# Fitting a minibinder to a UPF0033 domain

The binder in this post covers a mostly hydrophobic patch where a loop runs into a helix. The loop offers a valine, a cysteine and a proline, and the helix continues with a phenylalanine, a leucine and another valine, bordered by polar and charged side chains. This surface belongs to the target, a UPF0033 domain-containing protein from the Terrabacteria group.

Target sequence: MSLFDRFIKPLVDRPDLPHLAASAPTAVATAEPRRYRLDTLGQVCPFPLVEAKQAIAQIDSGDELVIDFDCTQATDSIPNWAASAGHEVTEFNATGDASWTITVKKA

Starting minibinder, 79 residues: SFREYMRRMLFYVMEAAEEGPDERREYLSYFRMFLREYRGRGVRIDEDALEFVRDFGREHGVSDSLVRDMLDVVREVMQ

Structure prediction before any mutation:
Amino acid sequence: MSLFDRFIKPLVDRPDLPHLAASAPTAVATAEPRRYRLDTLGQVCPFPLVEAKQAIAQIDSGDELVIDFDCTQATDSIPNWAASAGHEVTEFNATGDASWTITVKKA
Amino acid sequence: SFREYMRRMLFYVMEAAEEGPDERREYLSYFRMFLREYRGRGVRIDEDALEFVRDFGREHGVSDSLVRDMLDVVREVMQ
């Protein structure tokens, strides 16, 4: 029922990273880049973009953010934001009639 | 619901304004996109949205200048 029952904790006043439990590696040698998943299915535009911006600020350079979304404007706005911010889009696929997944690697 | 998403959007705008004027301007544009999205879905953007912004500003102590900017965005979409 509530947005709070999704994978993502409430967006407002949320300082933490995406809800998926992850061991934060040290930023130093041998640490592998982390992949985080951000589930924004069912969220209206522009929330997938807004959440992506919030989430990518919380991860390290080289980490990847995998975003699931079903708002059509985000097929344009997320790639455009990533390019203008200097990040790399490493995957971008349709996952249904009107749903997509995009992976953004933090610069 | 529209009211729940509206509250979330306004929290994002309030937080962005604390980061600086560029973030404030950017998130006000996201608020505009949000309102236009709901208007395109048939939600009437009217005086109730203005009152919602005023109530939000009172509830959370939002600065007068930011409340004015939020109201201006609502009015722009009401046209």
């Amino acid at each position: 029922m509530s947005l709070f029952d999704r994978f993502i904790k409430p967006l407002v006043d949320r300082p933490d990273l995406p809800h998926l439990a992850a061991s934060a590696p040290t930023a130093v040698a041998t640490a592998e880049p982390r992949r985080y998943r951000l589930d924004t299915l069912g969220q209206v535009c522009p929330f997938p973009l807004v959440e992506a911006k919030q989430a990518i600020a919380q991860i390290d350079s080289g980490d990847e953010l995998v975003i699931d979304f079903d708002c059509t404007q985000a097929t344009d706005s997320i790639p455009n934001w990533a390019a203008s911010a200097g990040h790399e889009v490493t995957e971008f696929n349709a996952t249904g009639d009107a749903s997509w997944t995009i992976t953004v690697k933090k610069a | 619901s529209f009211r729940e998403y509206m509250r979330r959007m306004l929290f994002y705008v309030m937080e962005a304004a604390e980061e600086g004027p560029d973030e404030r301007r950017e998130y006000l544009s996201y608020f505009r996109m949000f309102l236009r999205e709901y208007r395109g879905r048939g939600v009437r953007i009217d005086e109730d949205a203005l009152e919602f912004v005023r109530d939000f500003g009172r509830e959370h102590g939002v600065s007068d200048s930011l409340v004015r900017d939020m109201l201006d965005v609502v009015r722009e979409v009401m046209q």

The binder's first helix lays Tyr5, Arg8, Met9 and Tyr12 around the target's Phe47. Its second helix runs from Glu26, which forms a salt bridge with target Lys53, to Arg41, which rests on target Val44. However plausible they look, all structures and binding effects here are computed, not measured. Each design makes one replacement in the best design so far.

## The hydrophobic center and the first helix

F34L changes the binder's Phe34, which sits in the second helix against target Pro46 and Phe47. The replacement is computed to be favorable, and it is carried forward. Leu34 keeps the same partners, while binder Phe11 gains contact with target Pro18 and binder Glu15 forms a hydrogen bond to target His19. Leucine may fit this spot more comfortably than a rigid ring while staying hydrophobic.

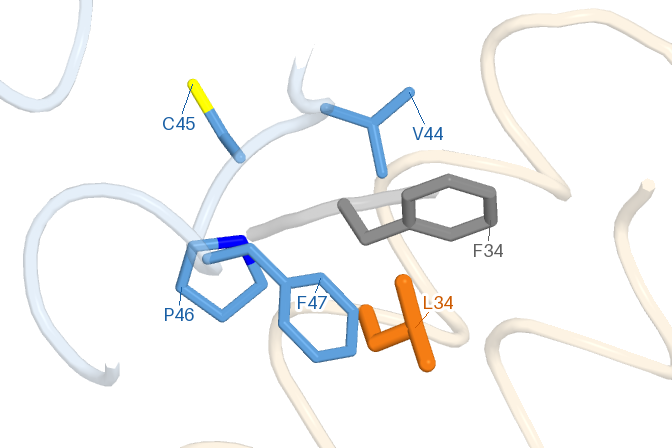
F34L, with the old side chain in gray, the new one in orange, and target Val44, Cys45, Pro46 and Phe47 in blue. Each close-up shows one of several predicted models, with close polar atoms joined by dashes; only those that persist from model to model count as bonds in the text.

In the binder's first helix, E4M replaces a glutamate that has no stable contact with the target. The prediction is neutral, so Glu4 stays. Methionine finds no partner either. Binder contacts with target Val12, Pro15 and His19 disappear elsewhere, which suggests that they contribute little.

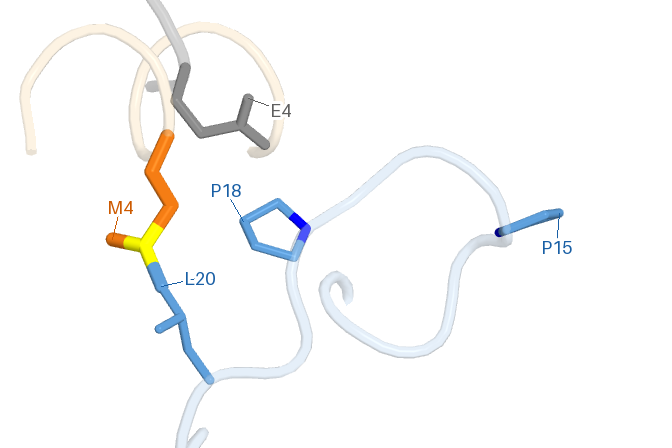
E4M, shown with target Pro15, Pro18 and Leu20.

E15D shortens the binder glutamate that hydrogen bonds to target His19. This is predicted to be harmless, but it brings no gain and is not kept. Asp15 has no lasting contact with the target, another sign that the bond to His19 is dispensable.

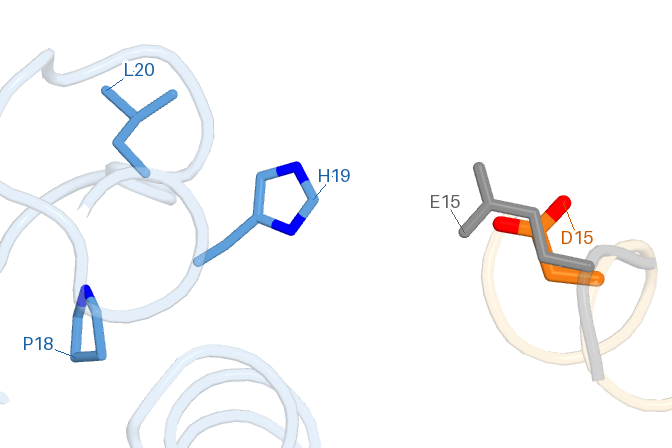
E15D beside target Pro18, His19 and Leu20.

## Around the target's Cys45 and Pro46

L34Y puts a tyrosine where the binder's leucine meets target Pro46 and Phe47. The design is computed to be unfavorable, and Leu34 remains. The variant cannot be placed reliably on the target, so there are no new contacts to interpret. A bulky ring with a polar hydroxyl may be hard to accommodate here.

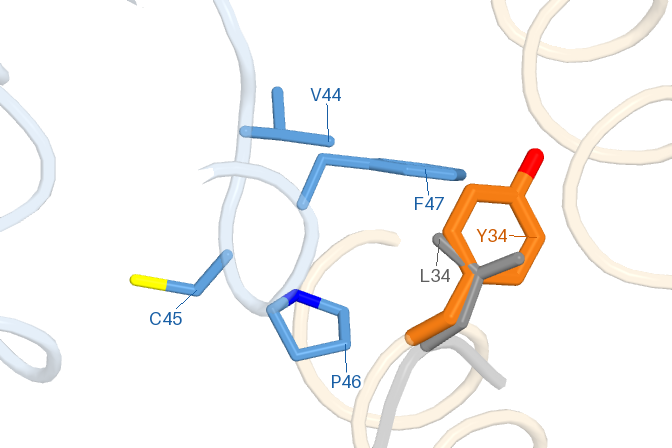
L34Y with target Val44, Cys45, Pro46 and Phe47.

One turn along the binder's second helix, E37I replaces a glutamate that only grazes target Cys45 and Gln73. It is predicted to be strongly deleterious and is dropped. No dependable binding arrangement emerges. One possible reason is that isoleucine's branched, nonpolar side chain cannot satisfy the polar groups nearby.

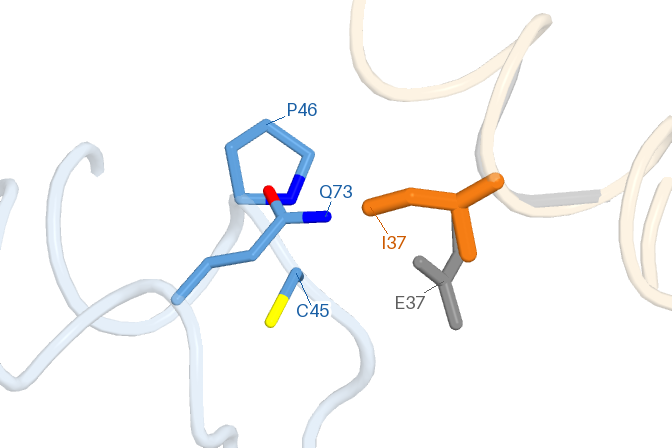
E37I laid onto the earlier design's pose, with target Cys45, Pro46 and Gln73.

E37N exchanges the same glutamate, at the fringe of target Cys45 and Gln73, for a shorter, uncharged amide. The replacement is predicted to be beneficial, making this the best design so far. Asn37 hydrogen bonds to the backbone of Cys45 and to Gln73. The binder shifts, and its Tyr5 and Arg8 give up contacts in the region of target Val12 and Pro15. An amide can both donate and accept hydrogen bonds, and asparagine appears to hold it at a suitable distance.

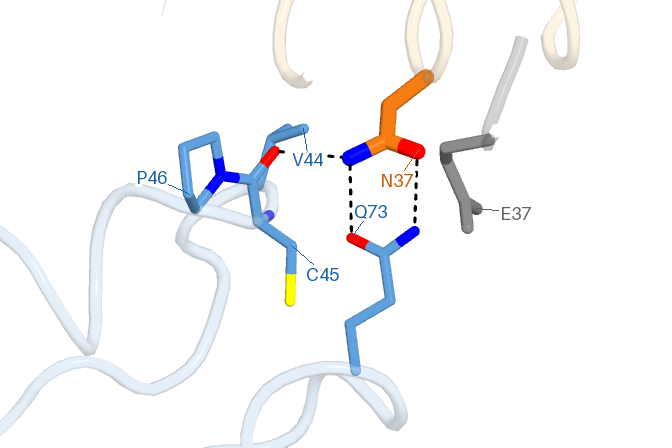
E37N among target Val44, Cys45, Pro46 and Gln73.

## The first helix and the Val44 edge

F11D introduces an aspartate at binder Phe11, which has no persistent target contact in the best design so far. The effect is computed to be highly unfavorable, and Phe11 is retained. The variant's position on the target is uncertain, and direct contacts do not explain the loss. Aspartate is charged and a poor helix former, so it might unsettle the binder's first helix.

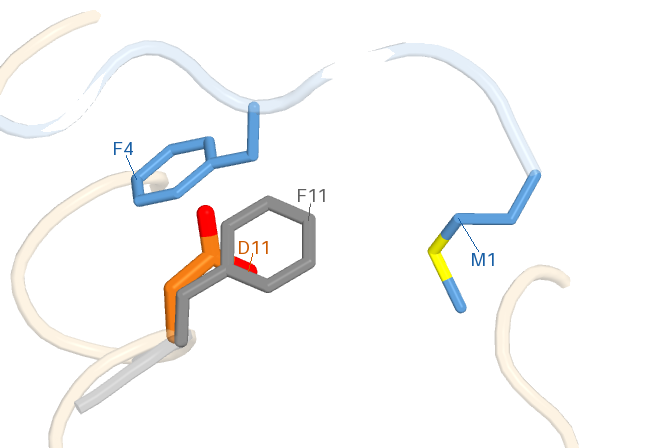
F11D laid onto the earlier design's pose, with target Met1 and Phe4.

With R41V, the binder arginine that leans on target Val44 becomes a valine. This is predicted to be harmful, so the arginine stays. Val41 makes no regular contact with the target, and the binder moves. Arginine's long hydrocarbon stem probably supplies a reach that valine lacks.

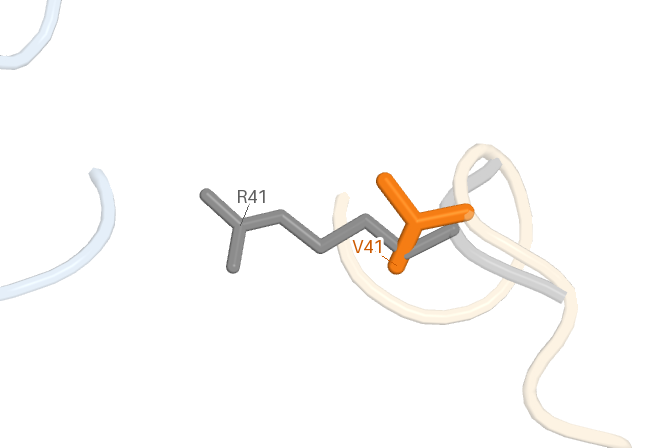
R41V, with the old binder laid onto the new pose and no target residue close enough to draw.

Y5N places a small amide at binder Tyr5, whose ring lies against target Phe47. The design is computed to be strongly favorable and becomes the best so far. Asn5 still touches Phe47, and binder Arg8 gains a hydrogen bond to target Gln43. Removing the large ring may give the arginine room to approach the target's loop, so the benefit could come through a neighbor.

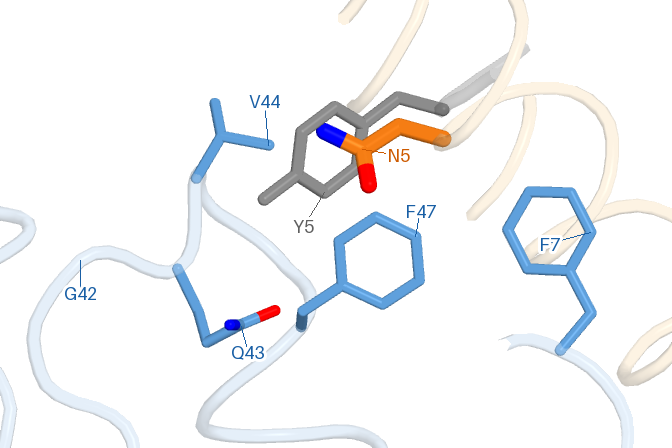
Y5N with target Phe7, Gly42, Gln43, Val44 and Phe47.

## Outside the contact patch

R75E reverses a charge in the binder's fourth helix, where Arg75 has no steady partner on the target. The reversal is predicted to be neutral and is not adopted. Glu75 also stays clear of the target, probably too far away for its charge to matter.

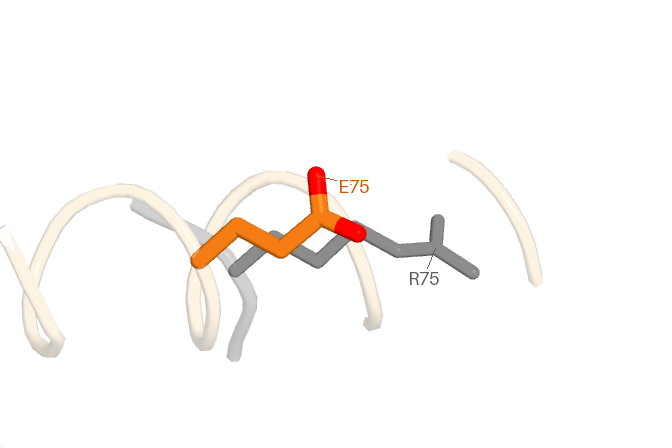
R75E, with no target residue near enough to be shown.

P21E replaces a proline early in the binder's second helix, also away from the target. Binding is computed to be essentially unchanged, and Pro21 remains. The glutamate picks up no contact, and any change in local flexibility seems to have little bearing on the interface.

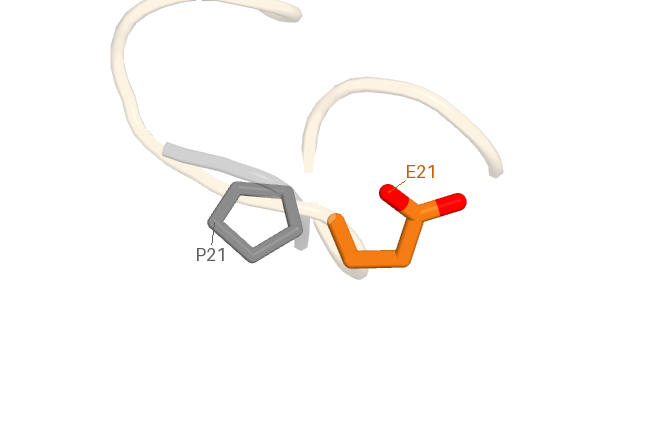
P21E, with no target residue within drawing distance.

F11L swaps the ring of binder Phe11, still without a stable target contact, for a leucine. The swap is predicted to be harmless, leaving the best design so far as it is. Leu11 does not engage the target either. Taken with F11D, this suggests that the position can do without a ring if it keeps a hydrophobic residue suited to a helix.

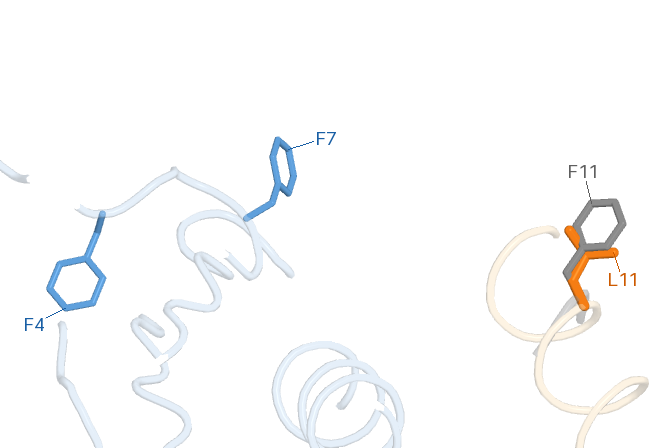
F11L, shown with target Phe4 and Phe7.

## On either side of the target's Phe47

Y12L changes the binder tyrosine that spans target Phe47, Val50 and Gln54. The replacement is predicted to be deleterious and is set aside. Leu12 reaches only Val50. The broad tyrosine ring apparently covers a stretch of the target's helix that leucine cannot.

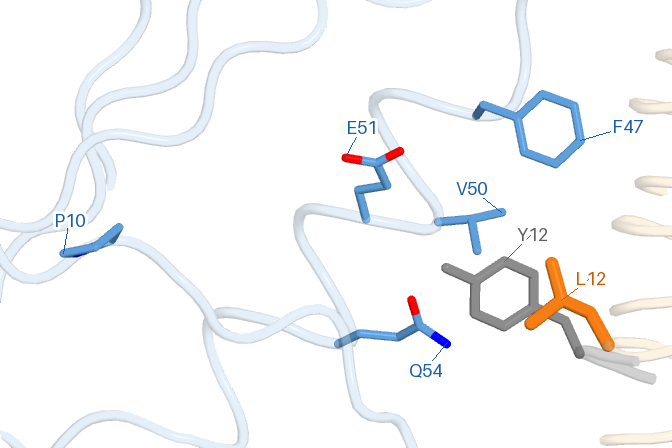
Y12L with target Pro10, Phe47, Val50, Glu51 and Gln54.

L34V trims the binder leucine that nestles against target Pro46 and Phe47. This is predicted to be very harmful, and leucine is kept. Val34 touches the same residues, but binder Met9 loses target Pro46, and binder Asn37 loses its hydrogen bond to target Gln73 while gaining contact with target Val44. The shorter side chain, branched next to the backbone, may change how its neighbors sit even though its own partners are unchanged.

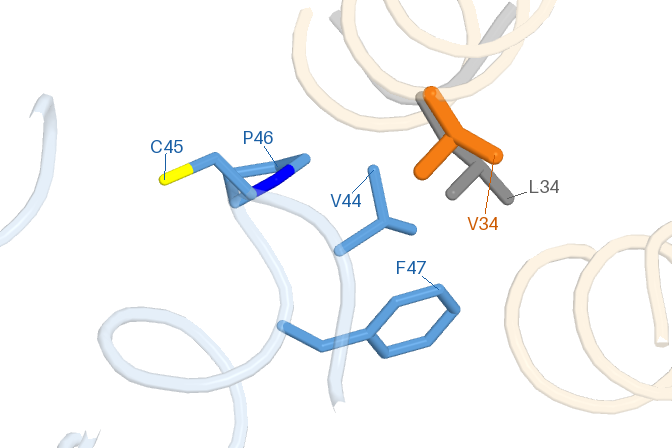
L34V against target Val44, Cys45, Pro46 and Phe47.

L34E brings a negative charge to the same binder position, where leucine contacts target Pro46 and Phe47. The result is computed to be highly unfavorable, so Leu34 stays again. Glu34 only brushes the target from Val44 to Phe47, and the binder shifts. Its Asn37 gains contact with target Val44, but the hydrogen bonds to target Gln43 and Gln73 are lost. Burying a carboxylate against nonpolar rings is costly, which likely drives the rearrangement.

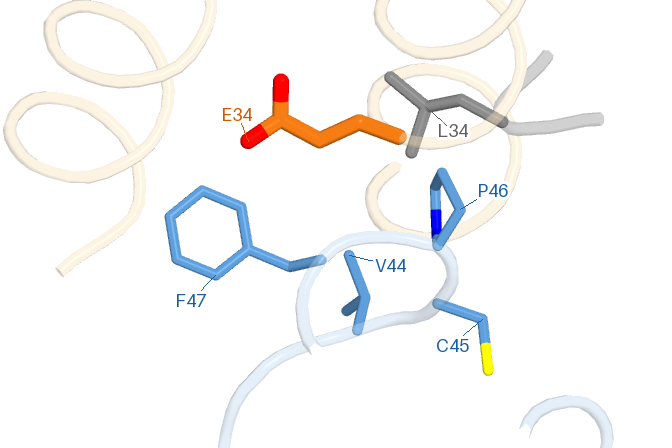
L34E with target Val44, Cys45, Pro46 and Phe47.

## Along the target's helix and at the rim

Y30Q replaces the tyrosine in the binder's second helix that lies across target Leu49, Val50 and Lys53. It is predicted to be strongly deleterious and is not retained. The binder settles differently, with Gln30 against target Pro46 and Val50 and binder Tyr27 also reaching Val50. These contacts seem a poor substitute for a ring covering Leu49 and the stem of Lys53.

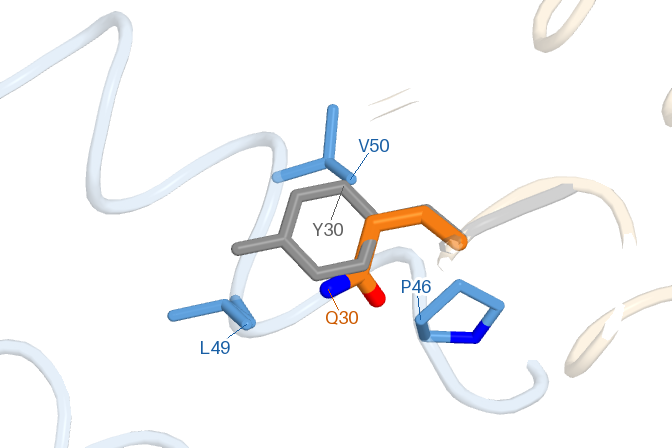
Y30Q, with the old binder laid onto the new pose and target Pro46, Leu49 and Val50 drawn.

Y30D puts an aspartate in place of that same ring over target Leu49, Val50 and Lys53. The design is computed to be unfavorable, and Tyr30 stays. Asp30 touches Val50 and forms a salt bridge with Lys53. As the binder moves, its Met9 gains target Val50 and its Tyr38 loses target Val44. The salt bridge may partly offset the missing ring, which would explain why aspartate costs less than glutamine.

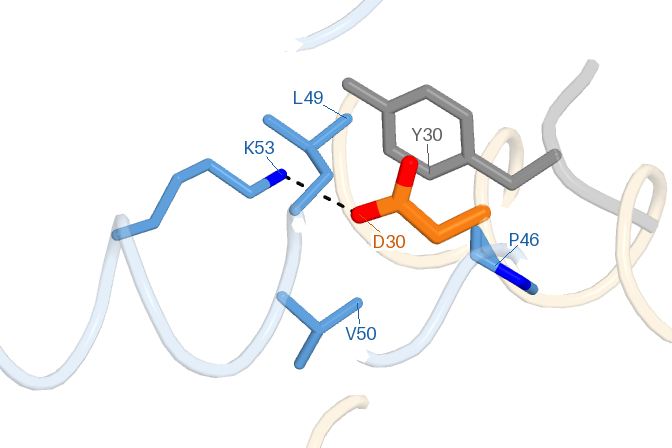
Y30D beside target Pro46, Leu49, Val50 and Lys53.

E4M comes up again, now in a binder carrying Asn5 and Asn37, where Glu4 still has no firm target contact. It is predicted to be neutral and is left out. Met4 again finds no partner, so this position seems to contribute little in either setting.

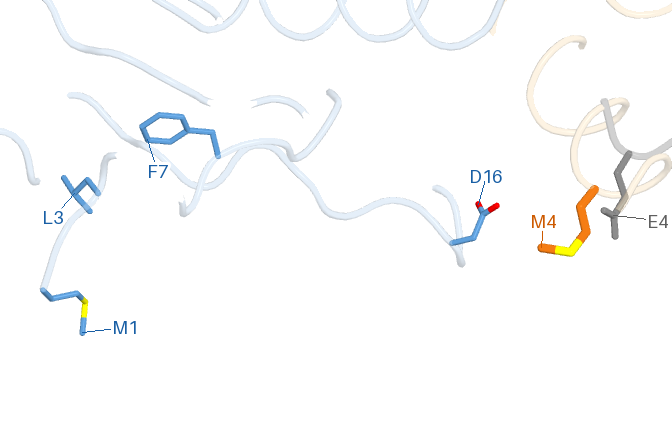
E4M, shown with target Met1, Leu3, Phe7 and Asp16.

## The whole interface

The best design overall combines F34L, E37N and Y5N. It is computed to be far more favorable than the starting binder, and its interface is predicted with confidence.

Its sequence: SFRENMRRMLFYVMEAAEEGPDERREYLSYFRMLLRNYRGRGVRIDEDALEFVRDFGREHGVSDSLVRDMLDVVREVMQ

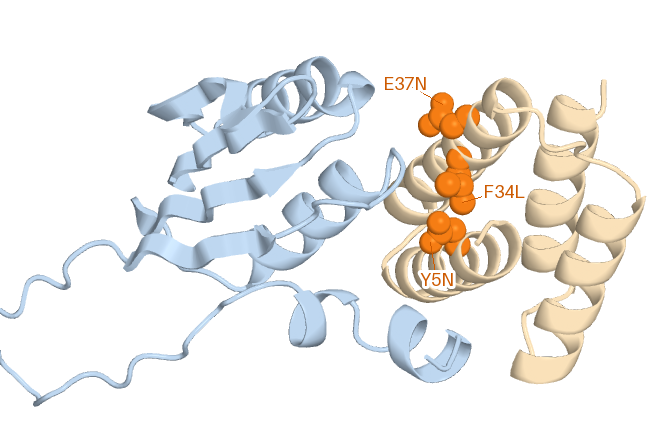
The whole complex, with the target in pale blue, the binder in pale orange, and the side chains changed by Y5N, F34L and E37N as orange spheres.

The predictions favor a binder that covers the target's Pro46, Phe47 and Val50 with nonpolar surface of the proper size. At binder position 34, leucine does better than phenylalanine, tyrosine, valine or glutamate, with Met9 and Met33 packing alongside. Binder positions 12 and 30 favor broad tyrosine rings along the target's helix, and position 41 favors the reach of arginine, which joins Tyr38 on target Val44.

Near the target's loop, the predictions favor small amides. Binder Asn37 hydrogen bonds to the target's Cys45 backbone and Gln73, while Asn5 appears to let Arg8 reach target Gln43. Modelled salt bridges from binder Arg8 to target Glu51 and from binder Glu26 to target Lys53 border the patch, though neither binder residue is varied here.

The replacements tried at binder positions 4, 15, 21 and 75 make little predicted difference. The changes to avoid, by these predictions, are an acidic residue at 11 or 34, isoleucine at 37, valine at 34 or 41, tyrosine at 34, and the loss of the ring at 12 or 30.